# Antibody Fv design against an HTH merR-type domain-containing protein

Target (possibly one domain of the protein): MTTQQEQEQYLRRGRLLNQLERGNSISETDSAWFLGINTKTLNSWFHSGLLSPGRVVTSGGRGLGLINYNAEQLARAAVIQGLKRTPRYTGDDIRAALREPGYLSHYRDLIPAELHQMLGLTDKIS

Starting design (VH and VL, each numbered sequentially): VH: QVQLLQSGAELVRPGSSVKISCKASGYTFTSYRMHWVKQRPGQGLEWIGQISLKWLSTHYNGNFRDKATLTADKSSSTAYMHLSSLTSEDSAVYFCARLINPPPELSYWGQGTLVTVSA VL: DIQMTQSPASLSVSVGETVTITCRASENIGAKLIWYQQKQGKSPQLLVYATSYLADGVPSRFSGSGSGTQYSLKINSLQSEDFGSYYCQHDRLFSYTFGAGTKLEIK

This is the structural model for those sequences.
């Protein structure tokens, strides 16, 4: 990967992280890119109910079916991806894991570190 | 017109504590993280930690985990750093700074707060 | 944590000279390198981000470069207002380690 490509990825990632920090959702295409997950795979998880659906928002005023994901949903997708790489996990095992309260904390090592602070998975001060 | 205005200089005794404030204006406080940086006289910059102002979660440099506590008050747009169990090694200028992900055209620093720990 | 090794610690140079400051990361930081300038008694100011992008208002005599673990800041035709301290910083993860700094002094 060239230096210019690394810079472009860094700047794009930064802009997406800024949106997520503000509480905004990002597009399915940007979500797939951010996570390093195939867009069709992410879409499949949305339609199968594995992901909580993002709110569809279009500027054109038509319901075009565009899918957006917030920081929590991105973290959920990262956990799904990590669990699917685990040889013992079936689809039912993954669904069971995702129903556990606090699963994001339990699987924090599967979630991109940049999202940890946004999700309360880092140090807290009472 | 972004401003980060820090509280004034502190002269304190060893073993005591101090709380430094950083009041933000000119932007939406909760849209950005706040960072804290230490600089001893004639020395370099040392990152202390950061706080997410939307989520109030924190991350610290390990050297400061038992020294610094970062908090914020959203209603007054003010971030705070509490330094405990002060020693002469804590005598420094402390900066708050709005440092975020690229592009960093939004990088702003407070004027610094001098803390002097003297017997 | 990623360690940043900055060199030299100080330089004595004359106006008009070309200066190069280097920064080495303990691991690949993927071009996530930032340079700050700090004049005596002032807060640091952003100079360069993402290795080679100049912050608004920074003169073109400043240039950043590098990749992987090795990064440099170059100042062509040094001006009197360029004297002060320079710090590198990485922006990888939410750990923001600074280099030890380079003090640039008039010879």

All structures here are computed rather than measured, and the effect of each substitution is inferred from how favorable the modelled interface looks.

## 1. VL D91N

This variant falls far behind the starting design in the prediction. In the baseline, CDR-L3 Asp91 hydrogen-bonds to target Tyr10 and packs against it. With asparagine, no reliable binding arrangement emerges. The side chains are nearly the same size, so the carboxylate, a stronger hydrogen-bond acceptor, probably matters. Asp91 stays.

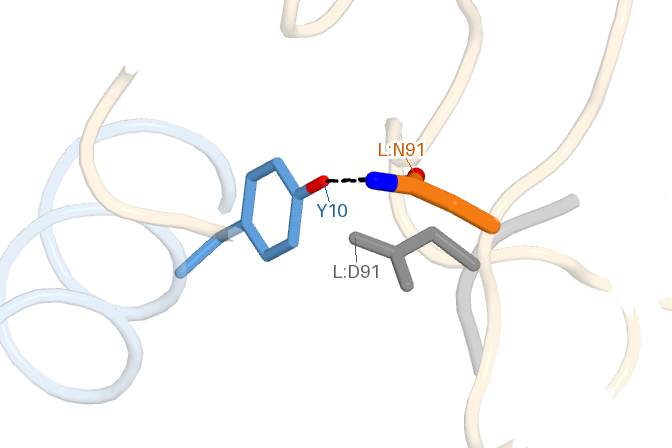
VL D91N beside target Tyr10, with the old side chain in gray, the new one in orange and target residues in blue. Dashes in these pictures mark polar contacts in a single prediction; the description keeps to bonds found in a majority of the models.

## 2. VH R33K

Predicted binding is about the same, and the baseline stands. CDR-H1 Arg33 packs against target Glu21 and forms a salt bridge with it; lysine keeps only the packing. VH Thr58 also loses its backbone hydrogen bond to target Thr122. A new salt bridge between VH Glu105 and target Arg22 may offset these losses.

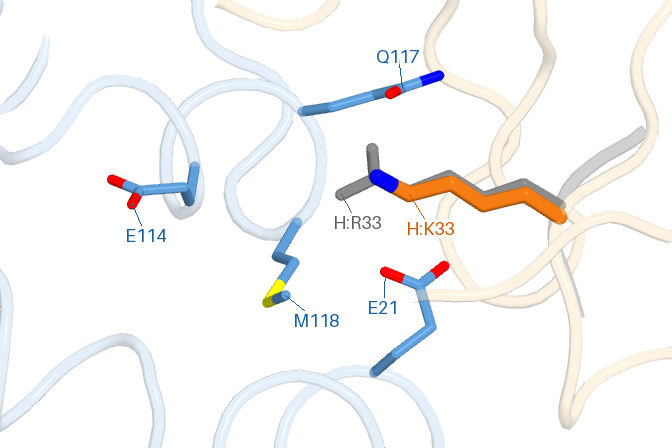
VH R33K with target Glu21, Glu114, Gln117 and Met118.

## 3. VH P102F and VL F94Y

The pair comes out ahead in the prediction and becomes the baseline. In CDR-H3, Pro102 lies against target Tyr10, Leu11 and Gly14. Phe102 instead covers Gly14, Leu17, Asn18 and Met118, with a backbone hydrogen bond to Asn18, while VH Pro103 takes up packing on Tyr10. In CDR-L3, Phe94 rests on target Ala113 and Glu114, but Tyr94 only grazes Ala113.

A large ring plausibly suits the nonpolar patch beside the glycine, though neither substitution is tested alone.

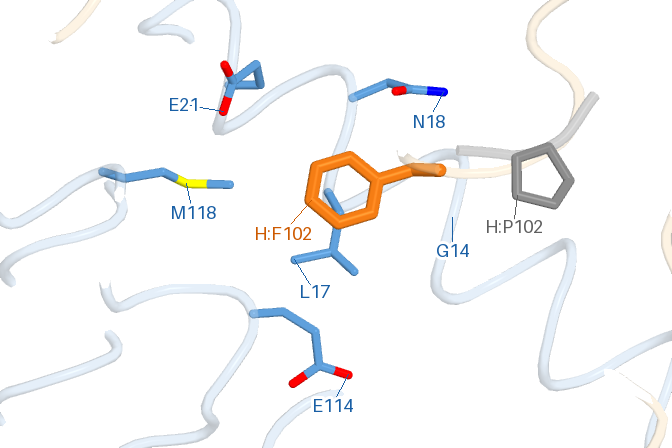
VH P102F, with the old binder laid onto the new pose, near target Gly14, Leu17, Asn18 and Met118.

## 4. VH S31D and W55R

This variant is predicted to bind worse and is dropped. CDR-H1 position 31 packs on target Arg22 as either serine or aspartate. CDR-H2 Trp55 lies across target Glu21, Gly23 and Met118 and hydrogen-bonds to the Glu21 backbone. Arg55 moves toward Met118 and Leu119, bonding to the Met118 backbone instead.

Nearby, VH Ser52 loses its hydrogen bond to Glu21, and VH Ser57 its backbone bond to target Gln117. Removing the broad indole may unsettle the loop, but the two substitutions cannot be separated here.

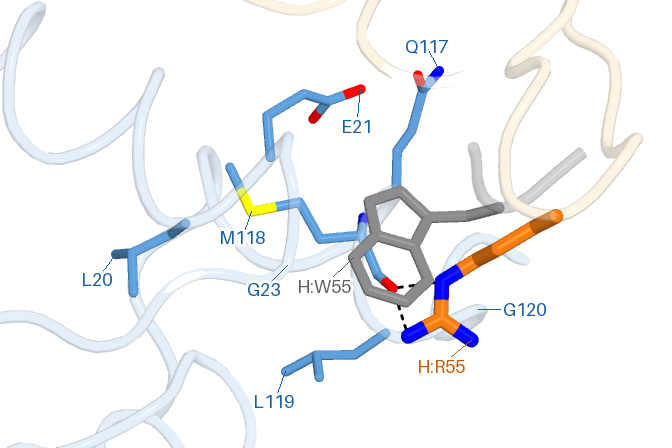
VH W55R with target Glu21, Gly23, Met118 and Leu119.

## 5. VL A31V

Valine is predicted to bind better and is carried forward. CDR-L1 Ala31 only brushes target Glu6, Gln7 and Tyr10, whereas Val31 packs against them. Its branched side chain probably fills spare room along this helix. The gain comes even though VH Trp55 loses its contacts with target Glu21 and Gly23.

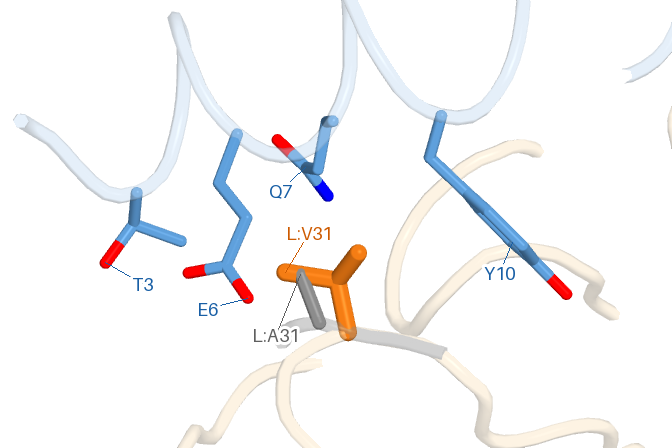
VL A31V with target Thr3, Glu6, Gln7 and Tyr10.

## 6. VH Y32H and VL S52L

Together these come out behind in the prediction, so neither is kept. CDR-H1 Tyr32 hydrogen-bonds to target Arg22 and packs against it, but the shorter histidine hardly reaches it. CDR-L2 Ser52 hydrogen-bonds to target Gln7, where leucine offers only packing. Each substitution gives up a polar contact, and either could account for the decline.

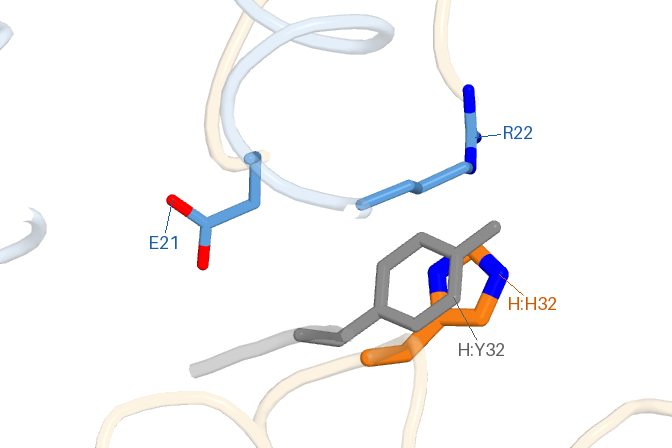
VH Y32H with target Glu21 and Arg22.

## 7. VL K32R and A50L

The prediction shows little difference, leaving the baseline in place. CDR-L1 position 32 packs on target Tyr10 as lysine or arginine. In CDR-L2, Leu50 retains the backbone hydrogen bond that Ala50 makes to target Gln7, but shifts its packing from Tyr10 to Leu11. VL framework Tyr49 loses its own contact with Leu11, so the extra bulk seems merely to redistribute packing.

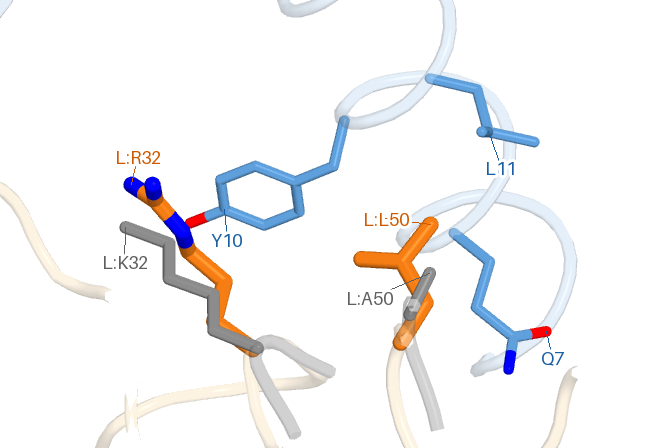
VL A50L and K32R with target Gln7, Tyr10 and Leu11.

## 8. VH S31D and P103V

Predicted binding improves, and both substitutions join the baseline. Position 31 keeps its packing on target Arg22 and adds a backbone hydrogen bond to it. In CDR-H3, Pro103 touches target Tyr10 and Leu11, while Val103 lies along Leu11, Gly14 and Arg15. VH Trp55 regains its contacts with target Glu21 and Gly23.

Valine may fit the helix face better than the constrained proline, although the credit cannot be divided. Since S31D also appears in variant 4, W55R becomes the likelier cause of that decline.

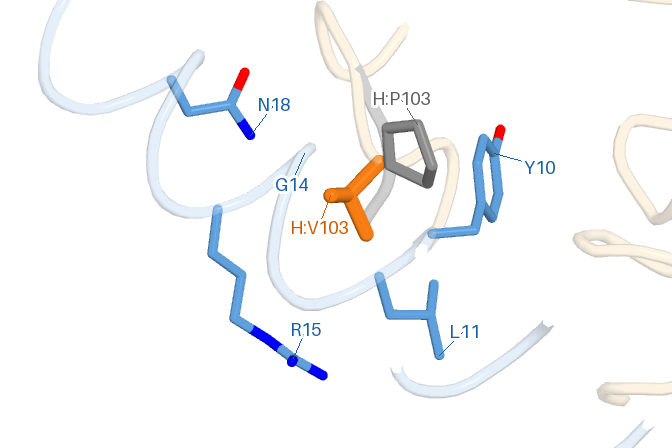
VH P103V with target Tyr10, Leu11, Gly14, Arg15 and Asn18.

## 9. VH S57T and N101S

This combination is predicted to bind far worse and is discarded. CDR-H2 Ser57 packs on target Gln117 and hydrogen-bonds with it through both residues' backbones; Thr57 only skims Gln117 and Gly120. CDR-H3 Asn101 lightly touches target Asn18 and Glu21, and Ser101 makes no lasting contact. VH Phe102 and Val103 also lose packing on target Asn18 and Leu11, respectively, so the disturbance involves both loops.

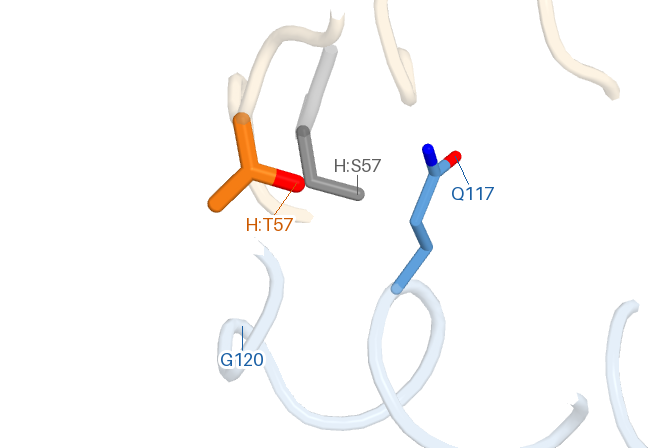
VH S57T with target Gln117 and Gly120.

## 10. VH S57T

Alone, threonine comes out level in the prediction and is not adopted. It preserves serine's hydrogen bonds and packing with target Gln117, as suits a side chain that retains the hydroxyl. The drop in variant 9 therefore points to N101S, alone or in combination. Asn101 may help shape CDR-H3, since its sparse target contacts do not explain so large an effect.

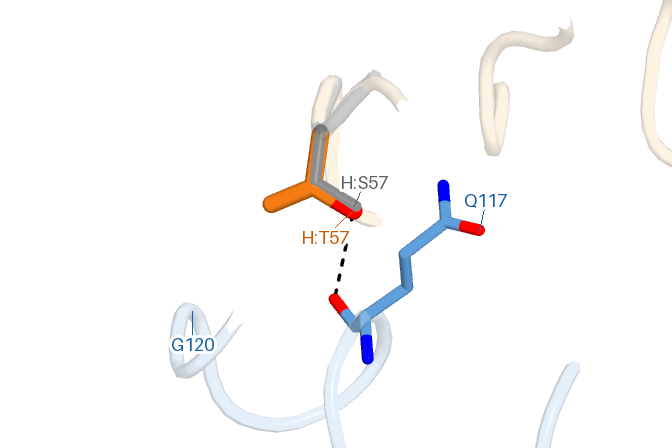
VH S57T with target Gln117 and Gly120.

## 11. VH S57T and P104I

The pair neither gains nor loses appreciably in the prediction, and the baseline holds. Thr57 again maintains the contacts with target Gln117. CDR-H3 Pro104 has no persistent target contact, and isoleucine only just reaches target Tyr10, probably too little for its hydrophobic surface to help.

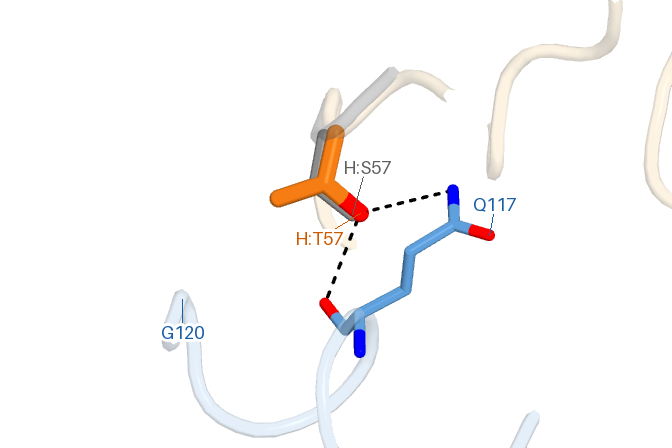
VH S57T with target Gln117 and Gly120.

## 12. VH R33Y and S52K

The prediction puts this variant far behind, and it is set aside. In the baseline, Arg33 forms a salt bridge with target Glu21 and a hydrogen bond to Gln117, packing on both. Tyr33 retains only packing on Glu21. CDR-H2 Ser52 hydrogen-bonds to Glu21, whereas Lys52, despite its complementary charge, makes only glancing contact with Glu21 and Met118.

The binder shifts, and VH Trp55 loses its bond to the Glu21 backbone. Losing the salt bridge is tolerated in variant 2, so added bulk or the combined loss of polar contacts may be responsible.

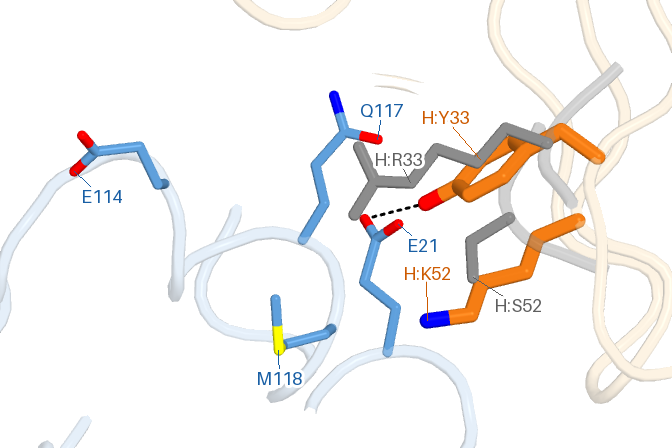
VH R33Y and S52K with target Glu21, Glu114, Gln117 and Met118.

## 13. VH S57T and S107A

Predicted binding is essentially unchanged, so neither substitution is retained. Thr57 keeps its interactions with target Gln117 and adds a side-chain hydrogen bond there. CDR-H3 position 107 has no stable target contact as serine or alanine. VH Asp31 trades its backbone bond to target Arg22 for a salt bridge, with no evident net benefit.

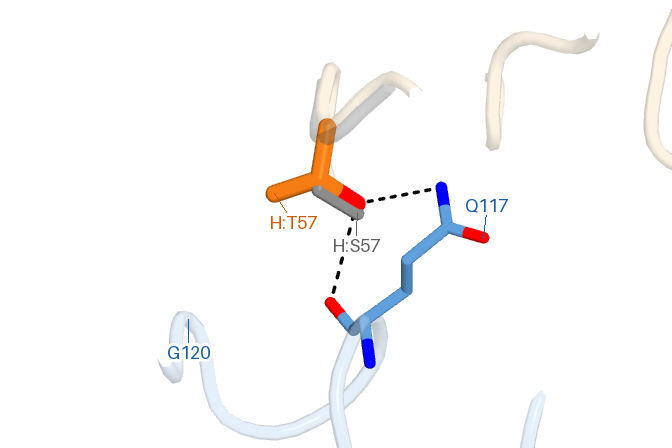
VH S57T with target Gln117 and Gly120.

## 14. VH S57T and VL A55F

This variant roughly ties the baseline in the prediction and does not replace it. Thr57 engages target Gln117 as serine does. CDR-L2 position 55 makes no consistent target contact with either side chain, so the added ring appears to have nothing on the target to pack against.

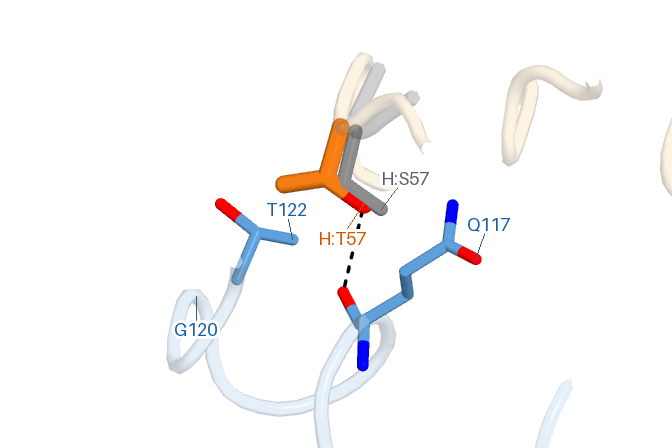
VH S57T with target Gln117, Gly120 and Thr122.

## Final design and target preferences

The best design is variant 8, carrying VH S31D, P102F and P103V with VL A31V and F94Y. It is predicted to bind far better than the starting design, with moderate confidence in the modelled interface.

Final sequence: VH: QVQLLQSGAELVRPGSSVKISCKASGYTFTDYRMHWVKQRPGQGLEWIGQISLKWLSTHYNGNFRDKATLTADKSSSTAYMHLSSLTSEDSAVYFCARLINFVPELSYWGQGTLVTVSA VL: DIQMTQSPASLSVSVGETVTITCRASENIGVKLIWYQQKQGKSPQLLVYATSYLADGVPSRFSGSGSGTQYSLKINSLQSEDFGSYYCQHDRLYSYTFGAGTKLEIK

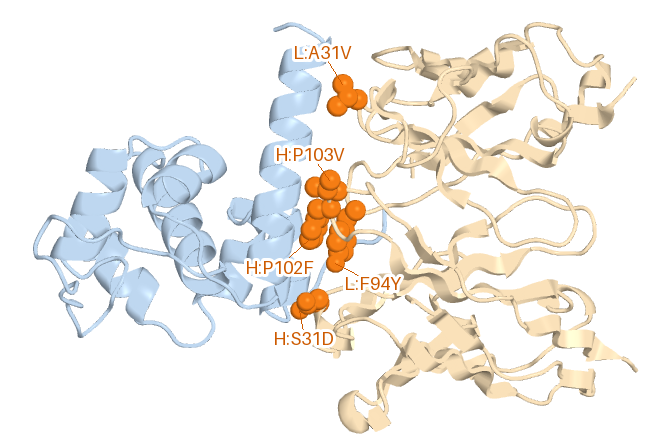
The final complex, with the target in pale blue, the binder in pale orange and side chains that differ from the start as orange spheres.

The predictions favor close nonpolar packing along the target helix from Glu6 to Asn18: valine at VL 31 and VH 103, and an aromatic ring at VH 102 that also reaches target Met118. VL Tyr49 and Tyr53 cover target Leu11. Of the favorable substitutions, only VL A31V is tested alone.

Around that packing, the models favor an acidic side chain at VL 91 for target Tyr10 and serine at VL 52 for Gln7. Target Glu21 is met by a basic residue at VH 33, a small hydroxyl at VH 52 and tryptophan at VH 55. VH Asp31 and Lys54 lie against target Arg22, and either serine or threonine at VH 57 suits Gln117.

The predictions argue most strongly against neutralizing VL Asp91, enlarging the polar contacts at VH 33 and 52 together, and probably shortening VH Asn101. They also disfavor the variants that remove VH Trp55, or VH Tyr32 together with VL Ser52. Extra bulk at positions that scarcely reach the target brings no predicted gain.